Designing a Minibinder for a Dovyalis caffra Cystatin

A lone tryptophan sits in a loop at the binding site of the target, a cystatin domain-containing protein from Dovyalis caffra, beside strands bearing aromatic, aliphatic and charged side chains. The binder is a 93-residue, three-helix miniprotein. All structures and effects described here come from a computer model's assessment of the interface, not from measurement.

Target sequence: MTVMMVDAVLPGWTPIEDLKDKHVVDIANFAITEYNKEAQAKLELDCVVKGDSLQVKTGALYRLVLAVKEEPDKKYVTGVYESLNNFKTLVYFDPDEVN

Starting binder: MDEEELRALLRKAVIRYLEENFGFDVSSAAYRTTIRFFTILLLEFLATMKELQGASEEEKEKIIEENAEKNAEILELFISRLRALARRRRRRQ

Predicted structure:
């Protein structure tokens, strides 16, 4: 199966085009706030580096790569679920250890 | 019961079951991630079951196919997060 077959490709993860959109930034800040509580950390969002979303029946999953202010060379990956009623829950928040 | 209440009940039930039967420490990042993914999948299953109750036979096939595709995407993400956590542990020690 090829990755980009129009006939066979069903809806999946959709790239986020405007990474500075208020809603996207709100999700990123939510993720950092929840991570700070769980890990007793003090990260501050610098920017959303990239992301995509997956629409599901009960809401949406957001998958973001974040940069934080005190560590400009370190990235974090996070997943956030948002229900149709805009209730959010942190799913995962991890250092991006690709390097 | 609204969606927020249902989600809270399902999460509490899963955590309680794991703690009571396995001594599960929900503070672990791996176990927290697992519970969160399972909660999402359960909510999707319950919503799909409800949609199927009101669907024609033709609609049922589409509903099932779409649910399976979305669940596959969620599961792939879940597996990738578990593998990342396992690899971090091995590389630390």
């Amino acid at each position: 199966m090829t990755v980009m077959m129009v006939d066979a490709v069903l809806p999946g993860w959709t790239p986020i085009e405007d990474l500075k959109d208020k809603h996207v930034v709100d999700i990123a800040n939510f993720a950092i706030t929840e991570y700070n509580k769980e890990a007793q950390a003090k990260l501050e969002l610098d920017c959303v580096v990239k992301g995509d979303s997956l629409q599901v029946k009960t809401g949406a999953l957001y998958r973001l790569v974040l940069a934080v202010k005190e560590e400009p060379d370190k990235k974090y990956v996070t997943g956030v679920y948002e229900s149709l009623n805009n209730f959010k829950t942190l799913v995962y928040f991890d250092p991006d250890e690709v390097n | 019961m609204d969606e927020e209440e249902l989600r809270a009940l399902l999460r509490k039930a899963v955590i309680r079951y794991l703690e009571e039967n396995f001594g599960f420490d929900v503070s672990s990042a791996a176990y927290r991630t697992t519970i969160r993914f399972f909660t999402i999948l359960l909510l999707e299953f319950l919503a799909t079951m409800k949609e199927l109750q009101g669907a024609s036979e033709e609609e049922k096939e589409k509903i099932i196919e779409e649910n399976a595709e979305k669940n596959a995407e969620i599961l792939e993400l879940f597996i990738s997060r578990l593998r990342a956590l396992a690899r971090r542990r091995r590389r630390r020690q």

Each step makes several swaps in the reference, the best binder so far, which is initially the starting design. Residues belong to the binder unless marked as the target's.

Problem: What do Thr48Ile, Lys70Met, Leu77Ile and Arg81Thr do?

Solution: Predicted binding is much weaker. In the reference, helix 3 hydrogen-bonds to the target's Gln55 backbone through Lys70, rests on target Trp13 and Tyr92 through Leu77, and pairs Arg81 with target Asp94. The variant cannot be placed reliably, so its contacts are unknown.

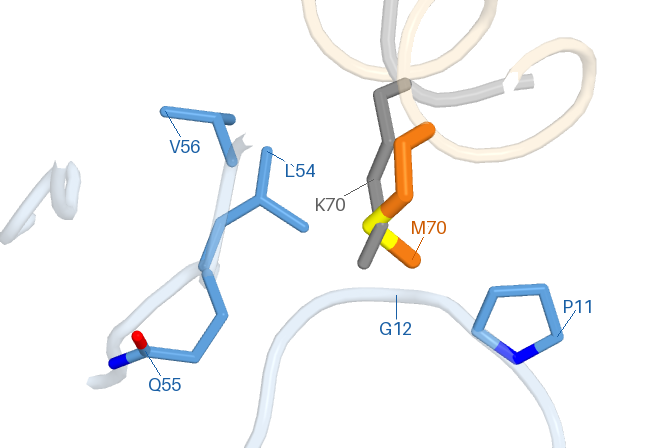
Lys70Met near target Leu54, Gln55 and Val56, with the old side chain gray, the new one orange and target residues blue. Throughout, dashed lines are the polar contacts of just the one model drawn; the text counts only contacts that most of the models share.

Problem: How do Glu4Gln, Leu43Phe, Glu44Arg and Glu73Met fare?

Solution: Predicted affinity decreases. The binder sits differently, and Met73 trades a hydrogen bond with target Trp13 for nonpolar contact with target Val56, Leu61 and Tyr81. On helix 2, Arg44 loses glutamate's hydrogen bonds to the target's Lys57 and Thr58, a loop that plausibly prefers an acceptor.

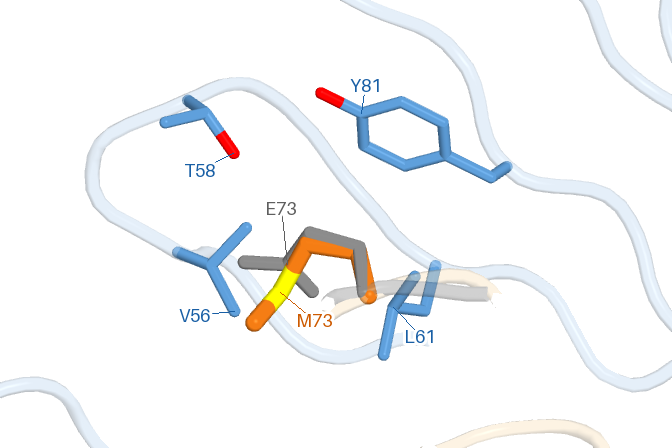
Glu73Met near target Val56, Leu61 and Tyr81, with the old binder laid onto the new pose.

Problem: What follows from Leu43Ala, Glu73Asn, Arg81Pro and Leu85Lys?

Solution: The calculation strongly disfavors them. Asn73 still bonds to target Trp13, and Lys85 takes over the salt bridge to target Asp94, but the binder shifts and Arg36 parts from target Glu38. Proline may distort helix 3, though its effect is not isolated.

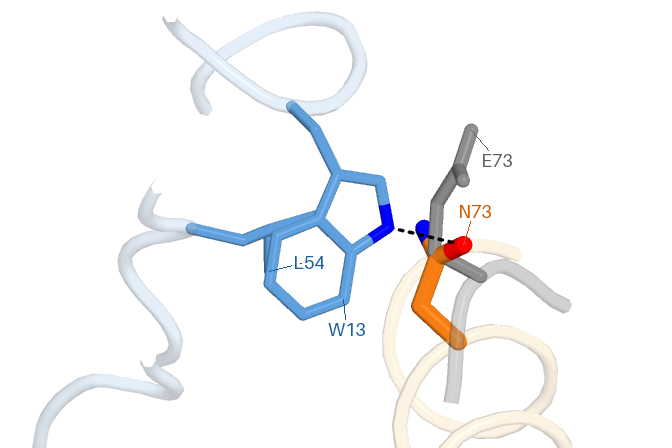
Glu73Asn beside target Trp13 and Leu54.

Problem: What about Arg7Ala, Lys70Arg, Leu77Lys and Leu85Ser?

Solution: Predicted binding is reduced. Arg70 reaches the target backbone at Leu10 and Pro11, but Ala7 on helix 1 loses target Phe87. Lys77 gives up target Tyr92 and brings a positive charge near target Arg63, a likely repulsion.

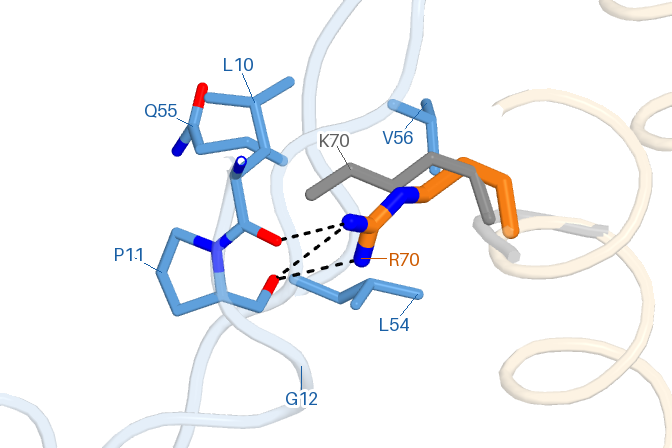
Lys70Arg near target Leu10, Pro11 and Val56.

Problem: How does the binder respond to Ala47Trp, Leu77Ile, Arg81Tyr and Arg88His?

Solution: Predicted affinity decreases sharply. Both arginines that pair with target Asp94 are gone, and a bulky ring replaces the small Ala47 against target Lys57. No dependable arrangement emerges to show which change matters.

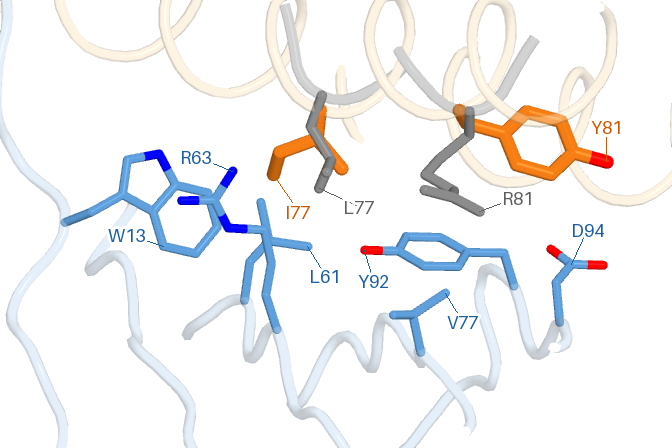
Leu77Ile and Arg81Tyr near target Trp13, Tyr92 and Asp94.

Problem: What comes of Arg36Gly, Glu44Leu, Ala47Arg and Arg81Lys?

Solution: Predicted binding is essentially unchanged, and the reference stays. Positions 36 and 44 let go as the binder adopts another orientation, with Arg47 meeting target Phe87 and Thr89 while Lys81 keeps the bridge to target Asp94. The new contacts may offset the losses.

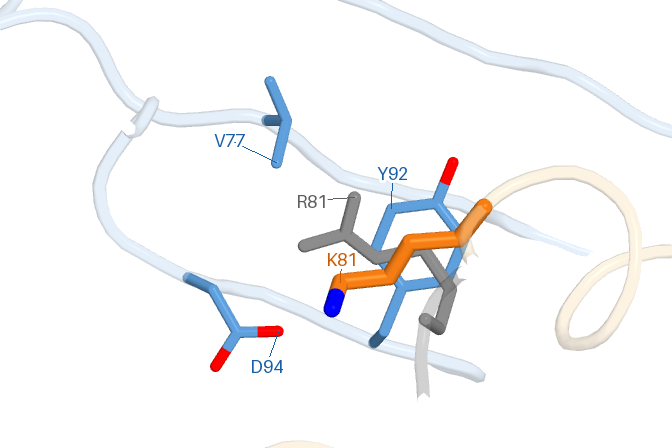
Arg81Lys beside target Tyr92 and Asp94.

Problem: What do Phe37Val, Glu44Asn, Leu77Ile and Arg81Lys bring?

Solution: Predicted binding is far weaker. Asn44 preserves the loop hydrogen bonds without the charge, and Ile77 still meets target Trp13 and Tyr92. However, the small Val37 only grazes target Val91, whereas phenylalanine covers both it and target Tyr92. Lost packing on this strand may contribute.

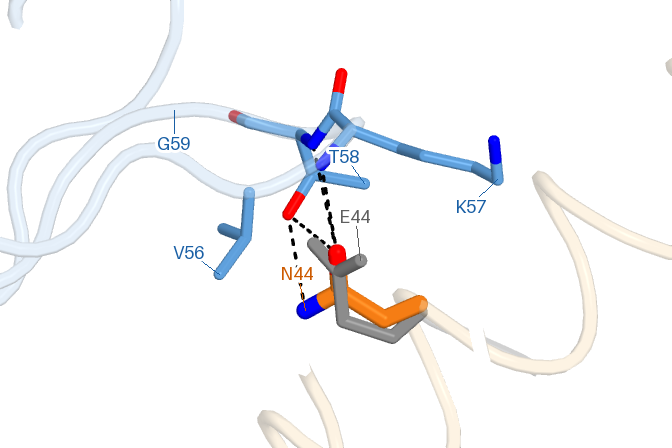
Glu44Asn beside target Val56, Lys57 and Thr58.

Problem: How do Phe37Trp, Glu44Thr, Glu51Met and Arg81Lys compare with the reference?

Solution: They are heavily disfavored by the calculation. The binder shifts, Thr44 leaves the loop, and Met51 cannot keep glutamate's salt bridge to target Lys57. Trp37 hardly reaches target Val91, so a larger ring does not guarantee more packing.

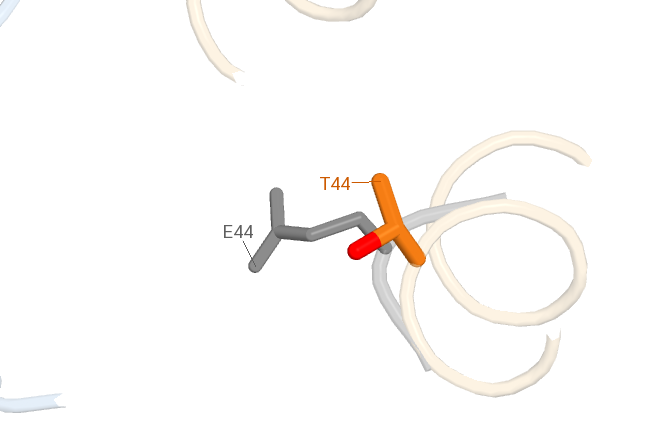
Glu44Thr, with the old binder laid onto the new pose and no target residue near enough to draw.

Problem: What happens with Leu9Arg, Lys62Arg, Glu69Arg and Arg88Leu?

Solution: Predicted affinity increases, and all four swaps enter the reference. The contacts do not explain why: none of the new arginines steadily engages the target, and Leu88 surrenders a salt bridge to target Asp94 and merely brushes target Pro95.

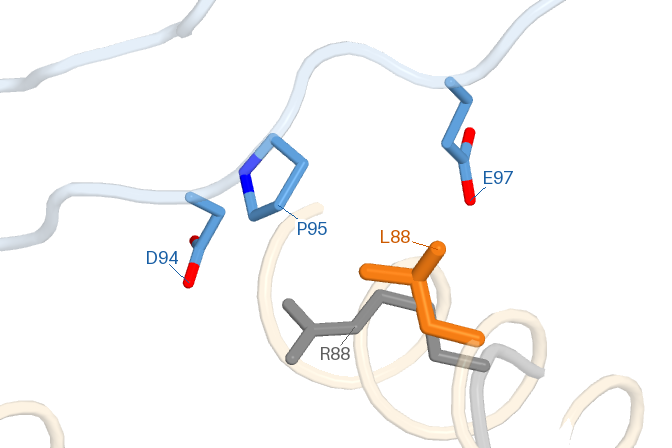
Arg88Leu near target Asp94, Pro95 and Glu97.

Problem: What is the effect of Ala47Ser, Thr48Asp, Lys70Phe and Arg81Ser?

Solution: Predicted binding is greatly reduced. Phenylalanine's side chain cannot donate Lys70's hydrogen bond to target Gln55, and serine cannot form Arg81's salt bridge. These remain possible causes, since the model finds no convincing placement.

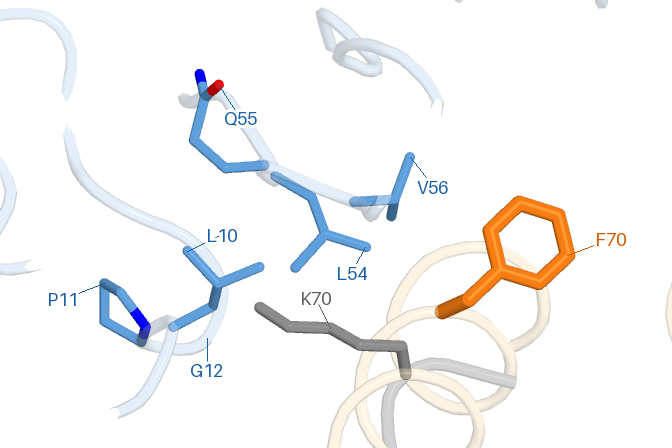
Lys70Phe near target Gln55 and Val56, with the variant laid onto the earlier pose.

Problem: Where do Ile40Asp, Glu44Lys, Ile74Leu and Leu77Asp lead?

Solution: Predicted affinity decreases steeply, and the binder's position is uncertain. Acids replace the nonpolar side chains lying against target Tyr81, Trp13 and Tyr92, where burying charge is probably costly. Lys44 could also repel target Lys57.

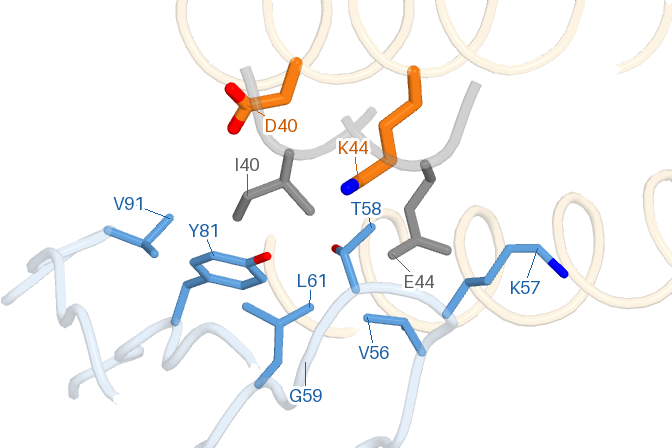
Glu44Lys and Ile40Asp near target Lys57, Thr58 and Tyr81, with the variant laid onto the earlier pose.

Problem: How do Thr33Ser, Arg36Ile, Glu44Lys and Arg91Tyr turn out?

Solution: This set is strongly disfavored by the calculation. In a different binding arrangement, Ser33 gains hydrogen bonds to target Asp94, but Ile36 touches target Glu38 without pairing charges, and Lys44 has no lasting partner.

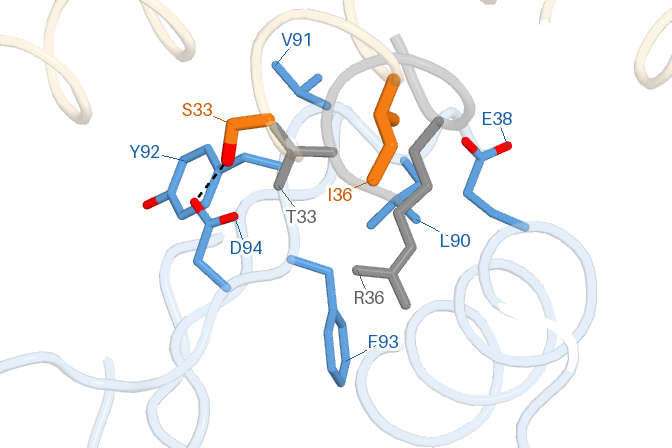
Arg36Ile and Thr33Ser near target Glu38, Leu90 and Asp94, with the old binder laid onto the new pose.

Problem: What results from Phe24Glu, Glu44Asp, Arg81Val and Ala86Leu?

Solution: Predicted binding is much weaker. Asp44 keeps the charge but retains only the bond to the target's Lys57 backbone, suggesting that side-chain geometry matters at this loop. Val81 stays against target Tyr92 but loses the bridge to target Asp94. The other two swaps make no steady contact.

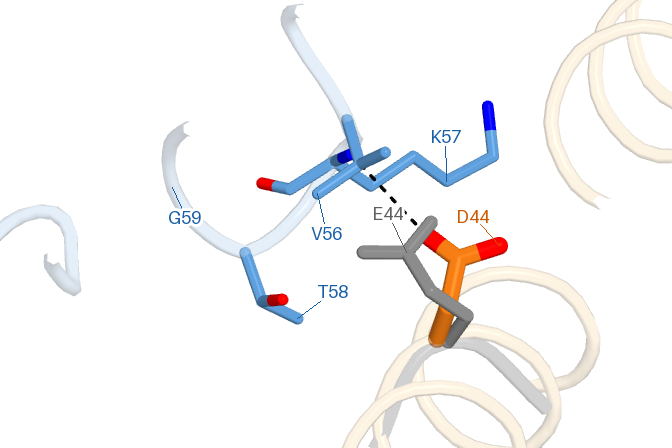
Glu44Asp beside target Val56, Lys57 and Thr58.

Problem: What do Arg36His, Arg69Gln, Lys70Gln and Leu85Ala change?

Solution: Predicted affinity decreases. Gln70 reproduces lysine's contacts, whereas the shorter, mostly neutral His36 loses both the bridge to target Glu38 and the bond to the target's Leu90 backbone. That makes position 36 a plausible contributor.

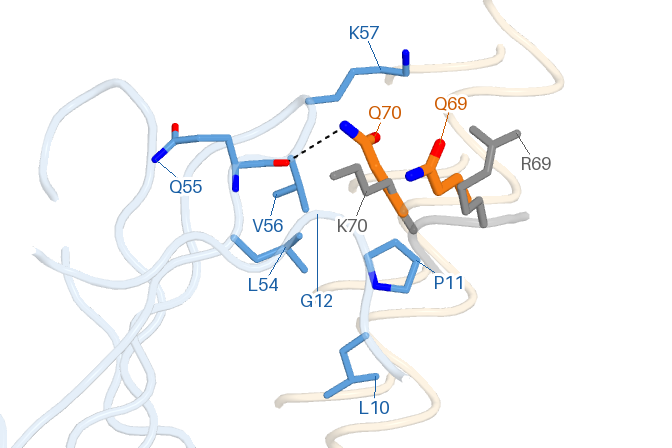
Lys70Gln and Arg69Gln near target Pro11, Gln55 and Val56.

Problem: What about Arg36Lys, Leu43Ile, Glu44Met and Glu66Tyr?

Solution: Predicted binding is reduced. Lys36 keeps the bond to target Leu90 but, despite its charge, misses target Glu38. Met44 leans on target Val56 without any of glutamate's hydrogen bonds, so helix 2 loses polar contacts in two places.

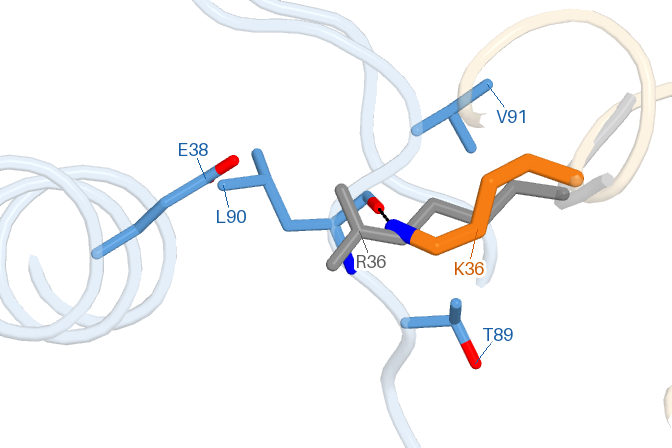
Arg36Lys near target Glu38, Thr89, Leu90 and Val91.

Problem: How do Ala29Lys, Arg81Val, Arg83Gly and Leu85Gln fare?

Solution: Predicted binding is stronger, and this design becomes the reference. Val81 again keeps target Tyr92 and releases target Asp94, but that acid now gains a salt bridge from Lys29 on helix 2 and a hydrogen bond from Gln85 on helix 3. Lys29 also bonds to the target's Phe93 backbone, while Gly83 has no steady partner. The new bonds may more than replace the old bridge, although no swap is tested alone.

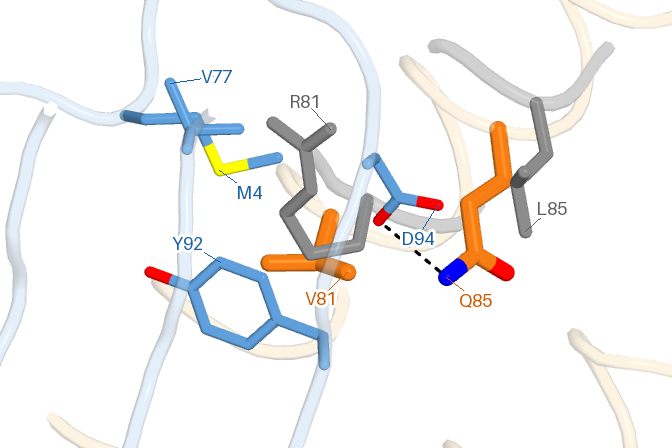
Arg81Val and Leu85Gln near target Tyr92 and Asp94.

The best design overall carries Leu9Arg, Ala29Lys, Lys62Arg, Glu69Arg, Arg81Val, Arg83Gly, Leu85Gln and Arg88Leu. Its predicted binding is improved over the start, and its interface is modelled with confidence.

Final binder: MDEEELRARLRKAVIRYLEENFGFDVSSKAYRTTIRFFTILLLEFLATMKELQGASEEEKERIIEENARKNAEILELFISVLGAQARLRRRRQ

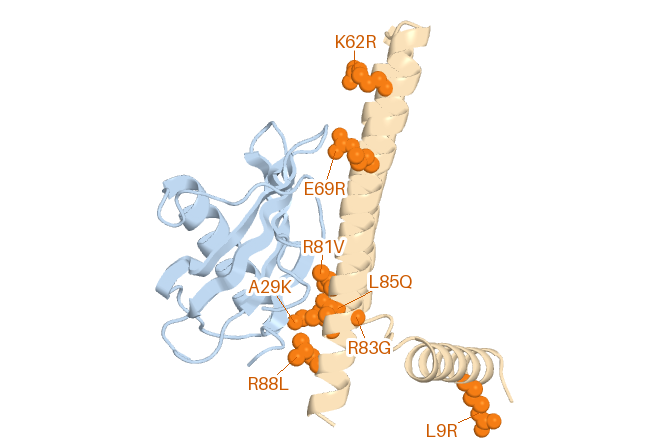
The whole final complex, with the target pale blue, the binder pale orange and side chains that differ from the start as orange spheres.

The predictions favor a nonpolar center on helices 2 and 3: Phe37 against target Val91 and Tyr92, Ile40 against target Tyr81, Ile74 against target Leu61, and Leu77 against target Trp13 and Tyr92. Around it, they favor Arg36 pairing with target Glu38, Glu44 and Glu51 holding the target's Lys57 loop, and Lys70 donating a hydrogen bond to target Gln55. Target Asp94 appears to want positive or hydrogen-bonding partners, which Lys29 and Gln85 can supply while valine suffices at position 81.

Because the swaps come in groups, the cautions are inferences. The predictions argue against charge at binder positions 40 and 77, proline within helix 3, and resizing Phe37. They also discourage replacing Arg36 or Glu44, even with similar residues: the only such variant that matches its reference sits differently on the target.